# Reshaping a small binder against a bacterial RNA methyltransferase

The target is an RNA methyltransferase from the Bacteroidota/Chlorobiota group, an enzyme that adds methyl groups to RNA; the chain used here may be one domain of it. The binder is a 71-residue miniprotein.

Target sequence: MRKLTYDEIKSLRLSETEALVTQRNPISVLCDNIRSIFNVGAIFRTSDAILAEKIWLTGYTPYPPRKEIEKVALGATRTVHWEYVKNPIEVIDKLKSFGVKIAVLEQTNKRNTIWDVKTDDFPICLVLGNEISGVAEGIIRQADLSYEIPMFGFKQSLNVSVAFGIAAYSLLRKLKDDG

Starting binder sequence: DKKTRKIYVVISNEDGTVGSSGFLADDPIVMSTDALDYNEIYTVKLIDAETDEDGNSTILGIAEFEIVLKQ

Predicted starting complex, target first:
Amino acid sequence: MRKLTYDEIKSLRLSETEALVTQRNPISVLCDNIRSIFNVGAIFRTSDAILAEKIWLTGYTPYPPRKEIEKVALGATRTVHWEYVKNPIEVIDKLKSFGVKIAVLEQTNKRNTIWDVKTDDFPICLVLGNEISGVAEGIIRQADLSYEIPMFGFKQSLNVSVAFGIAAYSLLRKLKDDG
Amino acid sequence: DKKTRKIYVVISNEDGTVGSSGFLADDPIVMSTDALDYNEIYTVKLIDAETDEDGNSTILGIAEFEIVLKQ
């Protein structure tokens, strides 16, 4: 057993050009007023890793080009498709018109978890909320479903980019198990 | 039996990508201008989603544009 070299790992990955045009998973991401520019960068990097279809950056969420985003995203802003749209409701209305389910990553009275992902939940847009206030109530009212990450300790929540990583791979795992 | 071709639209400026999205070729291309500034020159590229045997994509078109305020 040995570590792969940089060049060996690179040979297992898509090139930047290939990644831009490759077939993507039916998973989109909507950032609802994400405050931290570093969290935005991390969200891009995870979205590249899972071949997310698109990132929607909305409201006061920072958006490229920004050196701080690029430092964390490490090129993912050129491989993952994304748009900035000031009003997230416009994005939600558009996505619903295409049959995309709107899922909030939030603790709600529905109590669905990332372990309850179903085949019929796809295509999906996962909504990530503001680090302090969570997902806006207007978005929650329009959501088709919710996921929470089960928490068993003292803390009530995770950093949004960490929570996204866990939820994104739960979604990807379901797609891989179905195929 | 042929599917409608998918295209990718990438908008950029001298600092990098400012938006990109995929569309079916028969659909209108509609993208937000909320990230765009007046009096800045942008490049738009249309890219065929189908690649050749070597994984290369085809650029279907390139244009430049600028958003200006009307008097």

The structures and binding outcomes below all come from computation; none was measured in a laboratory.

The binder meets the target through its strands and one long loop. Binder Tyr8, Val10 and Ser57 lie against target Leu20 and Val21, a greasy patch on a helix. On strand 2, binder Ser20 hydrogen-bonds to target His81 and pairs backbone to backbone with Trp82, while Ser21 reaches Lys54. The binder's loop, from Met31 to Ala35, follows target residues Glu83 to Lys86. Asp15 and Val18 rest on target Pro65.

In each trial, substitutions are made on the baseline, the best design so far. The starting design is the first baseline.

## Trial 1: G19M

Up, down or flat: how does G19M, on binder strand 2, affect binding?

Result: Down, by a wide predicted margin. Gly19 only grazes target Trp82, and with methionine there the model finds no reliable docking. Glycine has no side chain, so the likely problem is bulk in a tight spot. The baseline is unchanged.

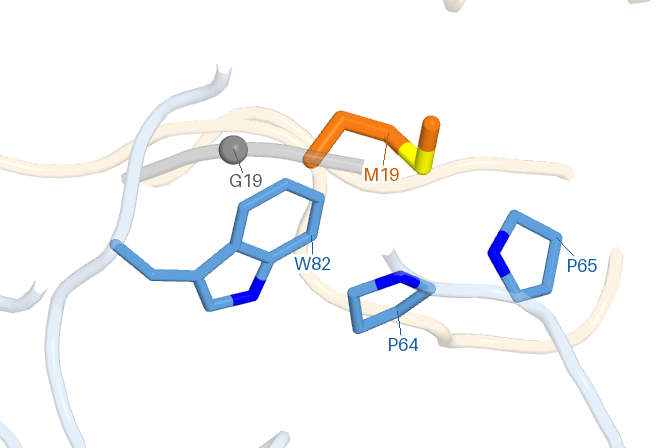
Close-up of G19M, with the old side chain in gray, the new one in orange and target residues Pro64, Pro65 and Trp82 in blue. Only one of the repeated predictions is pictured each time, with dashes for its possible hydrogen bonds; some don't hold up in repeat predictions, and the text doesn't count them.

## Trial 2: S21F

How does S21F, two residues further along strand 2, alter the interaction between binder and target?

Result: It is enhanced, according to the prediction. Ser21 gives up its hydrogen bond to target Lys54, and Phe21 lies against Glu83 instead. Elsewhere, the side chains of Tyr8 and Ser57 gain hydrogen bonds to the backbone of target Val21, and Ala49 now touches that residue. The loop loses Met31's contact with Glu83 and Ser32's side-chain hydrogen bond to the Tyr84 backbone. The closer grip on Val21 may outweigh those losses. S21F joins the baseline.

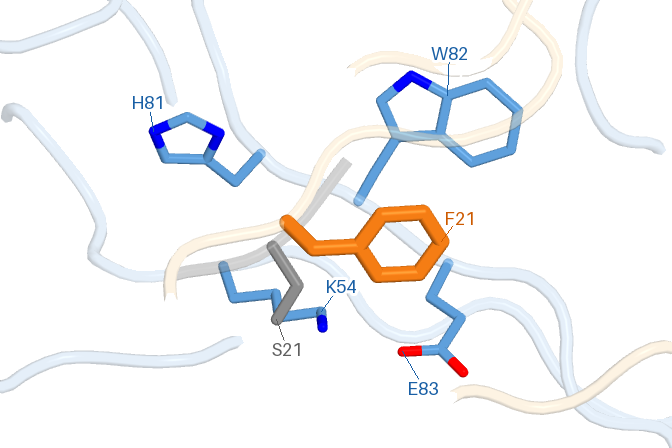
Close-up of S21F beside target residues Lys54, His81, Trp82 and Glu83.

## Trial 3: T17V

Does T17V, near the start of strand 2, represent an improvement in binding to the target?

Result: No, a large predicted regression. Thr17 sits against target Trp82; the valine version has no dependable docked position. Valine is close to threonine in size and lacks only the hydroxyl, so the contacts don't explain so steep a fall. The baseline keeps Thr17.

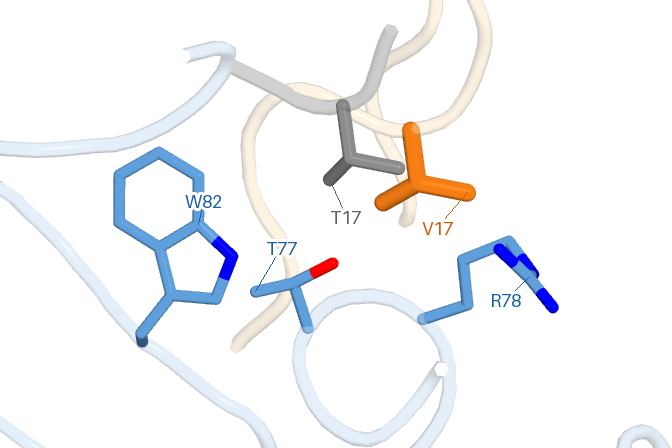
Close-up of T17V beside target residues Thr77, Arg78 and Trp82.

## Trial 4: S20D

Does S20D, in the middle of strand 2, strengthen or weaken the complex with the target?

Result: It weakens it greatly, by prediction. Ser20 hydrogen-bonds to target His81, packs against it, and pairs through its backbone with Trp82. With aspartate, the modelled binder has no settled place on the target. Aspartate is larger than serine as well as charged, and either could disturb so close a fit. Ser20 stays.

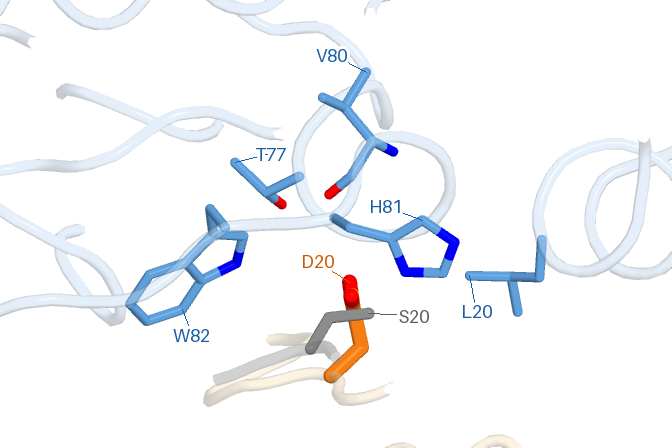
Close-up of S20D beside target residues Leu20, Thr77, Val80, His81 and Trp82.

## Trial 5: S32F

Up, down or flat: how does S32F, in the binder's long loop, affect binding?

Result: Down, and far down, in the model. The backbone of Ser32 hydrogen-bonds to target Glu83, and the phenylalanine variant yields no trustworthy complex. A large aromatic ring probably crowds a loop that runs close to the target. The baseline holds.

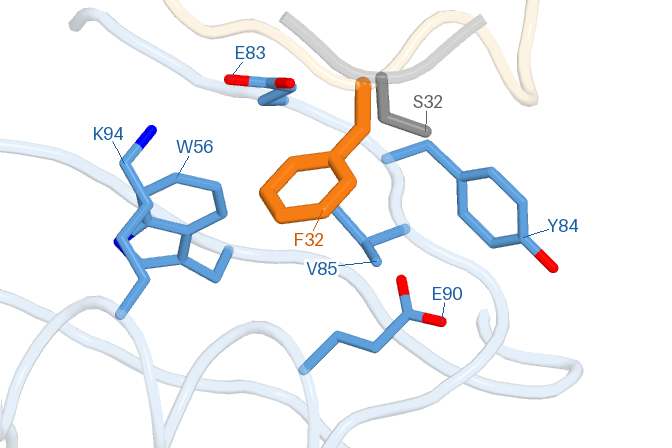
Close-up of S32F beside target residues Trp56, Glu83, Tyr84, Val85, Glu90 and Lys94.

## Trial 6: T51D

How does T51D, on binder strand 3, alter the interaction with the target?

Result: It is predicted to be much diminished. Thr51 rests on target Gln23, and the aspartate variant loses any convincing docked arrangement. Aspartate brings a negative charge where a neutral side chain was tolerated, which may be the cost. Thr51 remains.

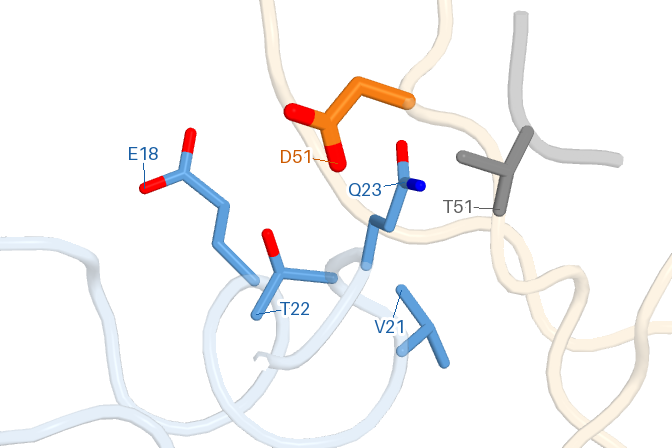
Close-up of T51D, with the variant laid onto the earlier design's pose, beside target residues Glu18, Val21, Thr22 and Gln23.

## Trial 7: S20T

Does S20T, a gentler change at strand 2's central serine, represent an improvement in binding?

Result: No, a severe regression in the prediction. Threonine keeps serine's hydroxyl, yet the model again cannot place the binder with confidence against His81 and Trp82. Since the hydroxyl is retained, the added methyl group is the likelier culprit. The baseline keeps serine.

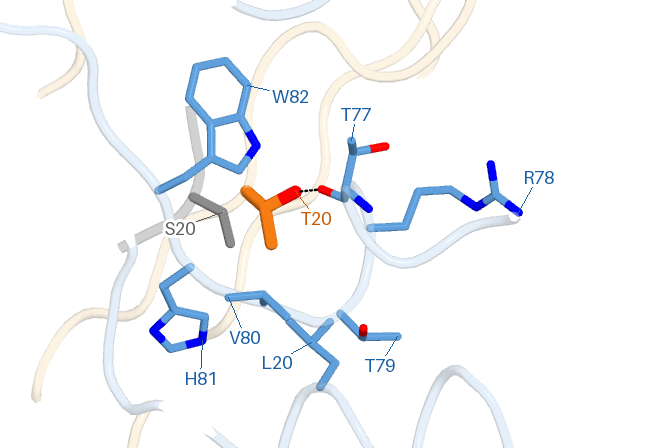
Close-up of S20T beside target residues Leu20, Thr77, Arg78, Thr79, Val80, His81 and Trp82.

## Trial 8: V10D

Does V10D, on binder strand 1, strengthen or weaken the complex?

Result: It weakens it sharply, as modelled. Val10 packs against target Leu20, one greasy side chain on another. With aspartate the predicted docking falls apart, plausibly because a charged group is a poor partner for leucine. Val10 stays.

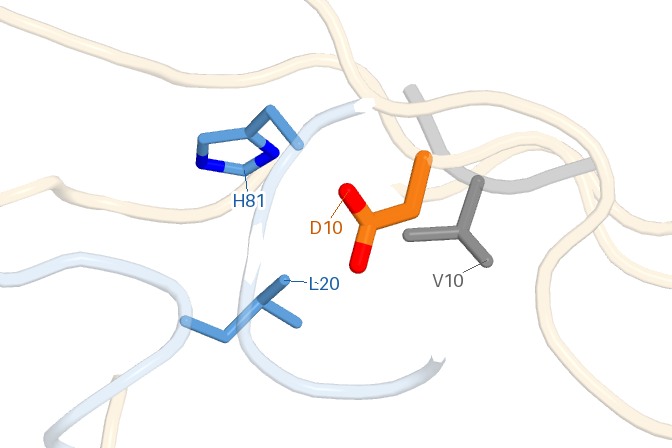
Close-up of V10D, with the variant laid onto the earlier design's pose, beside target residues Leu20 and His81.

## Trial 9: T17V, F21M and A63K

Up, down or flat: what do T17V and F21M on strand 2, together with A63K on strand 4, do to binding?

Result: Up, by a large predicted margin. Val17 touches target Arg78 as well as Trp82. Met21 still packs against Glu83, and the side chain of Ser32 regains its hydrogen bond to the Tyr84 backbone. Lys63 has no steady target contact. T17V failed alone, so its companions seem to matter, though which one is unresolved. All three enter the baseline.

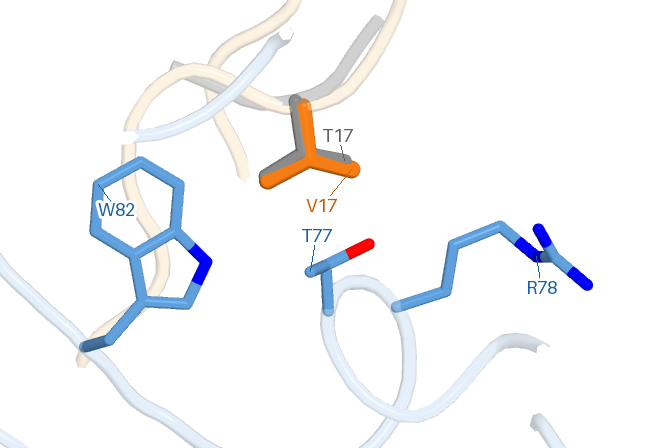
Close-up of T17V beside target residues Thr77, Arg78 and Trp82.

## Trial 10: G19Q, S20I and S57H

How do G19Q and S20I on strand 2, with S57H on strand 4, alter the interaction?

Result: It is strongly diminished in the prediction, with no believable pose left. Ser20's bonds to His81 and Trp82 are at stake, as is Ser57's side-chain hydrogen bond to the Val21 backbone. All three replacements are bulkier, which may be the shared fault, but the trial can't separate them. None is kept.

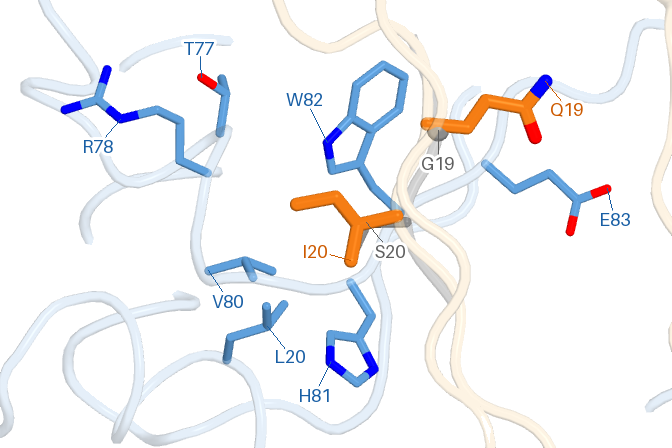
Close-up of S20I and G19Q beside target residues Leu20, Thr77, Arg78, Val80, His81, Trp82 and Glu83.

## Trial 11: M21S and D26E

Do M21S on strand 2 and D26E in a loop represent an improvement in binding?

Result: Yes, a predicted improvement. Ser21 drops methionine's contact with Glu83 but hydrogen-bonds to target Lys54, and its backbone bonds to His81. Ser20 packs on His81 again, and Met31 on Glu83. Position 26 has no steady target contact before or after. The recovered polar contacts probably help, though the two substitutions were not tested apart. Both are carried forward.

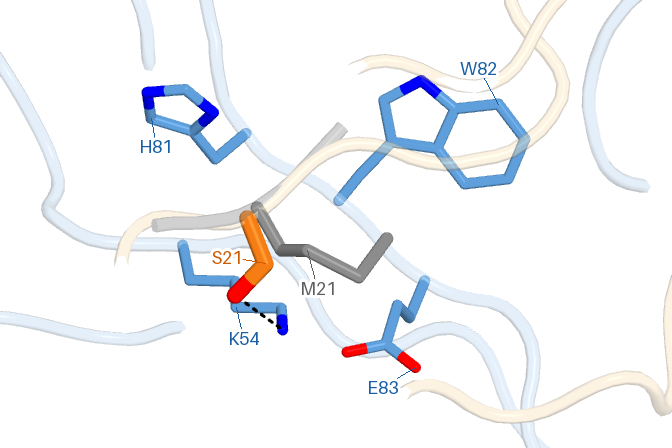
Close-up of M21S beside target residues Lys54, His81, Trp82 and Glu83.

## Trial 12: T4I

Does T4I, on binder strand 1, strengthen or weaken the complex?

Result: It does neither; predicted binding is about the same. Neither side chain has a steady contact with the target, which fits the lack of effect. The baseline keeps Thr4.

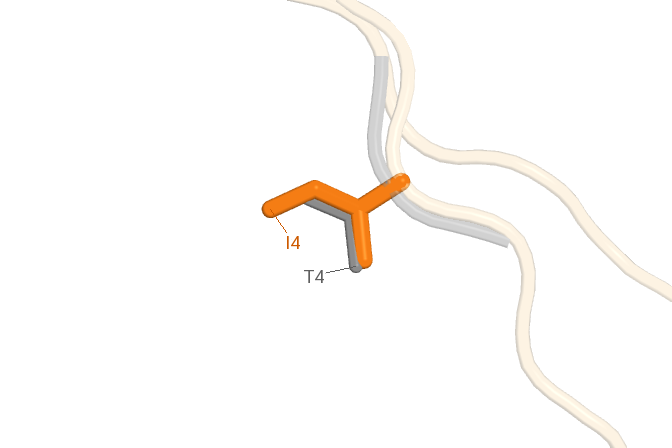
Close-up of T4I, where no target residue is close enough to be drawn.

## Trial 13: I59V

Up, down or flat: how does I59V, on binder strand 4, affect binding?

Result: Down, with a large predicted loss. Ile59 packs on target Val21; the shorter valine doesn't hold that contact. Ala49 also leaves Val21, Ser57 loses its hydrogen bond to the Val21 backbone, and Val17 leaves Arg78. Valine is probably too short to fill the space. Ile59 stays.

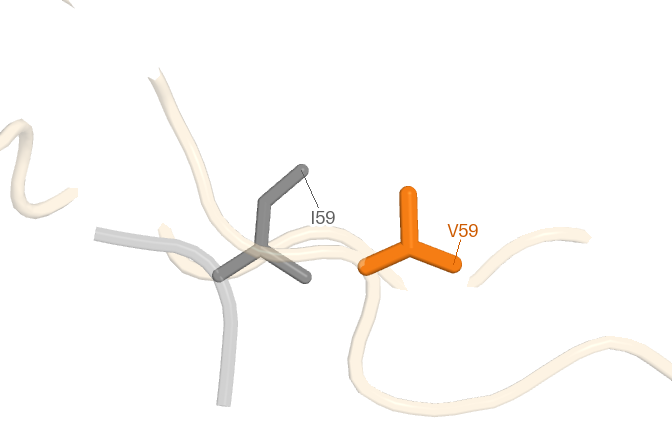
Close-up of I59V, with the old binder laid onto the new pose and no target residue close enough to be drawn.

## Trial 14: V17N, S21T and M31I

How do V17N and S21T on strand 2, with M31I in the loop, alter the interaction?

Result: It is much diminished, by prediction. Asn17 makes only fleeting contacts around Arg78 and Trp82, and Ile31 has a faint hold on Glu83. Thr21 keeps the bond to Lys54 but not the backbone bond to His81. Polar asparagine may suit Trp82 less well than valine, but blame can't be assigned among the three. The baseline is unchanged.

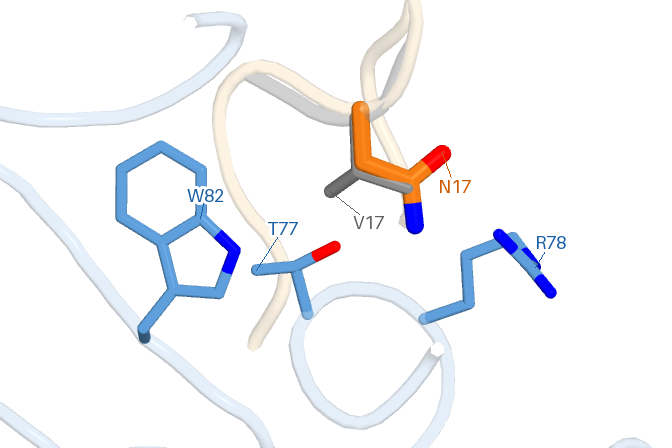
Close-up of V17N beside target residues Thr77, Arg78 and Trp82.

## Trial 15: D15P, G22K and A49V

Do D15P in a loop, G22K on strand 2 and A49V on strand 3 represent an improvement in binding?

Result: No, a marked regression in the model. Pro15 still packs on target Pro65, Val49 still meets Val21, and Lys22 even forms a salt bridge with Glu53. The one listed loss is Ile59's contact with Val21. That hardly accounts for the size of the drop, and the trio can't be untangled. The baseline stands.

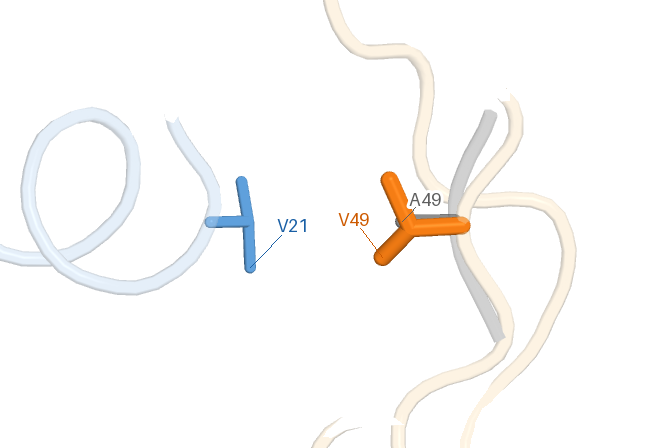
Close-up of A49V beside target residue Val21.

## The final design

The best design is the one from Trial 11, predicted to bind far better than the start. It differs by T17V, D26E and A63K; position 21 has returned to serine.

Final binder sequence: DKKTRKIYVVISNEDGVVGSSGFLAEDPIVMSTDALDYNEIYTVKLIDAETDEDGNSTILGIKEFEIVLKQ

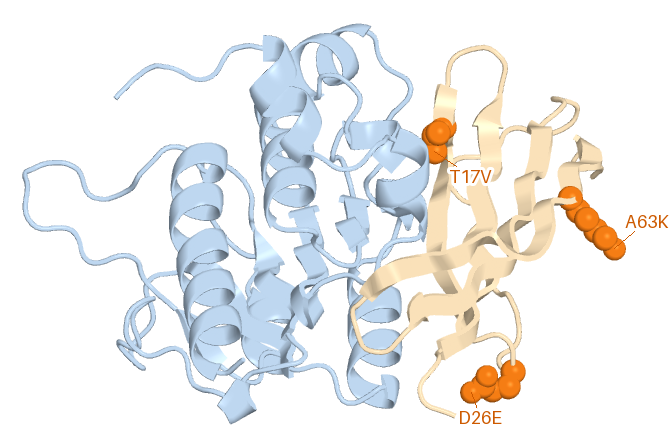
The whole final complex, with the target in pale blue, the binder in pale orange and the side chains that differ from the start as orange spheres.

## What this target wants from a binder

Around target Leu20 and Val21, the predictions favor snug, nonpolar side chains: Val10, Ile47, Ala49 and Ile59. Aspartate at 10 and the shorter valine at 59 both cost heavily. Tyr8 and Ser57 add hydrogen bonds to the Val21 backbone.

Facing His81 and Trp82, they favor glycine at 19 and serine at 20. Every larger replacement tried there fared badly, though G19Q and S20I were tested only together. Valine at 17 suits Arg78 and Trp82 in the final design, but it failed when introduced alone beside Phe21. Position 21 depends on its surroundings: phenylalanine helped early, while serine, bonded to Lys54, serves the final design.

Along Glu83 to Lys86, the favored loop keeps Met31, Ser32, Asp34 and Ala35, with no bulky ring at 32. Aspartate at 51, near Gln23, is best avoided. A new salt bridge, like the one from Lys22, is no guarantee of a better prediction.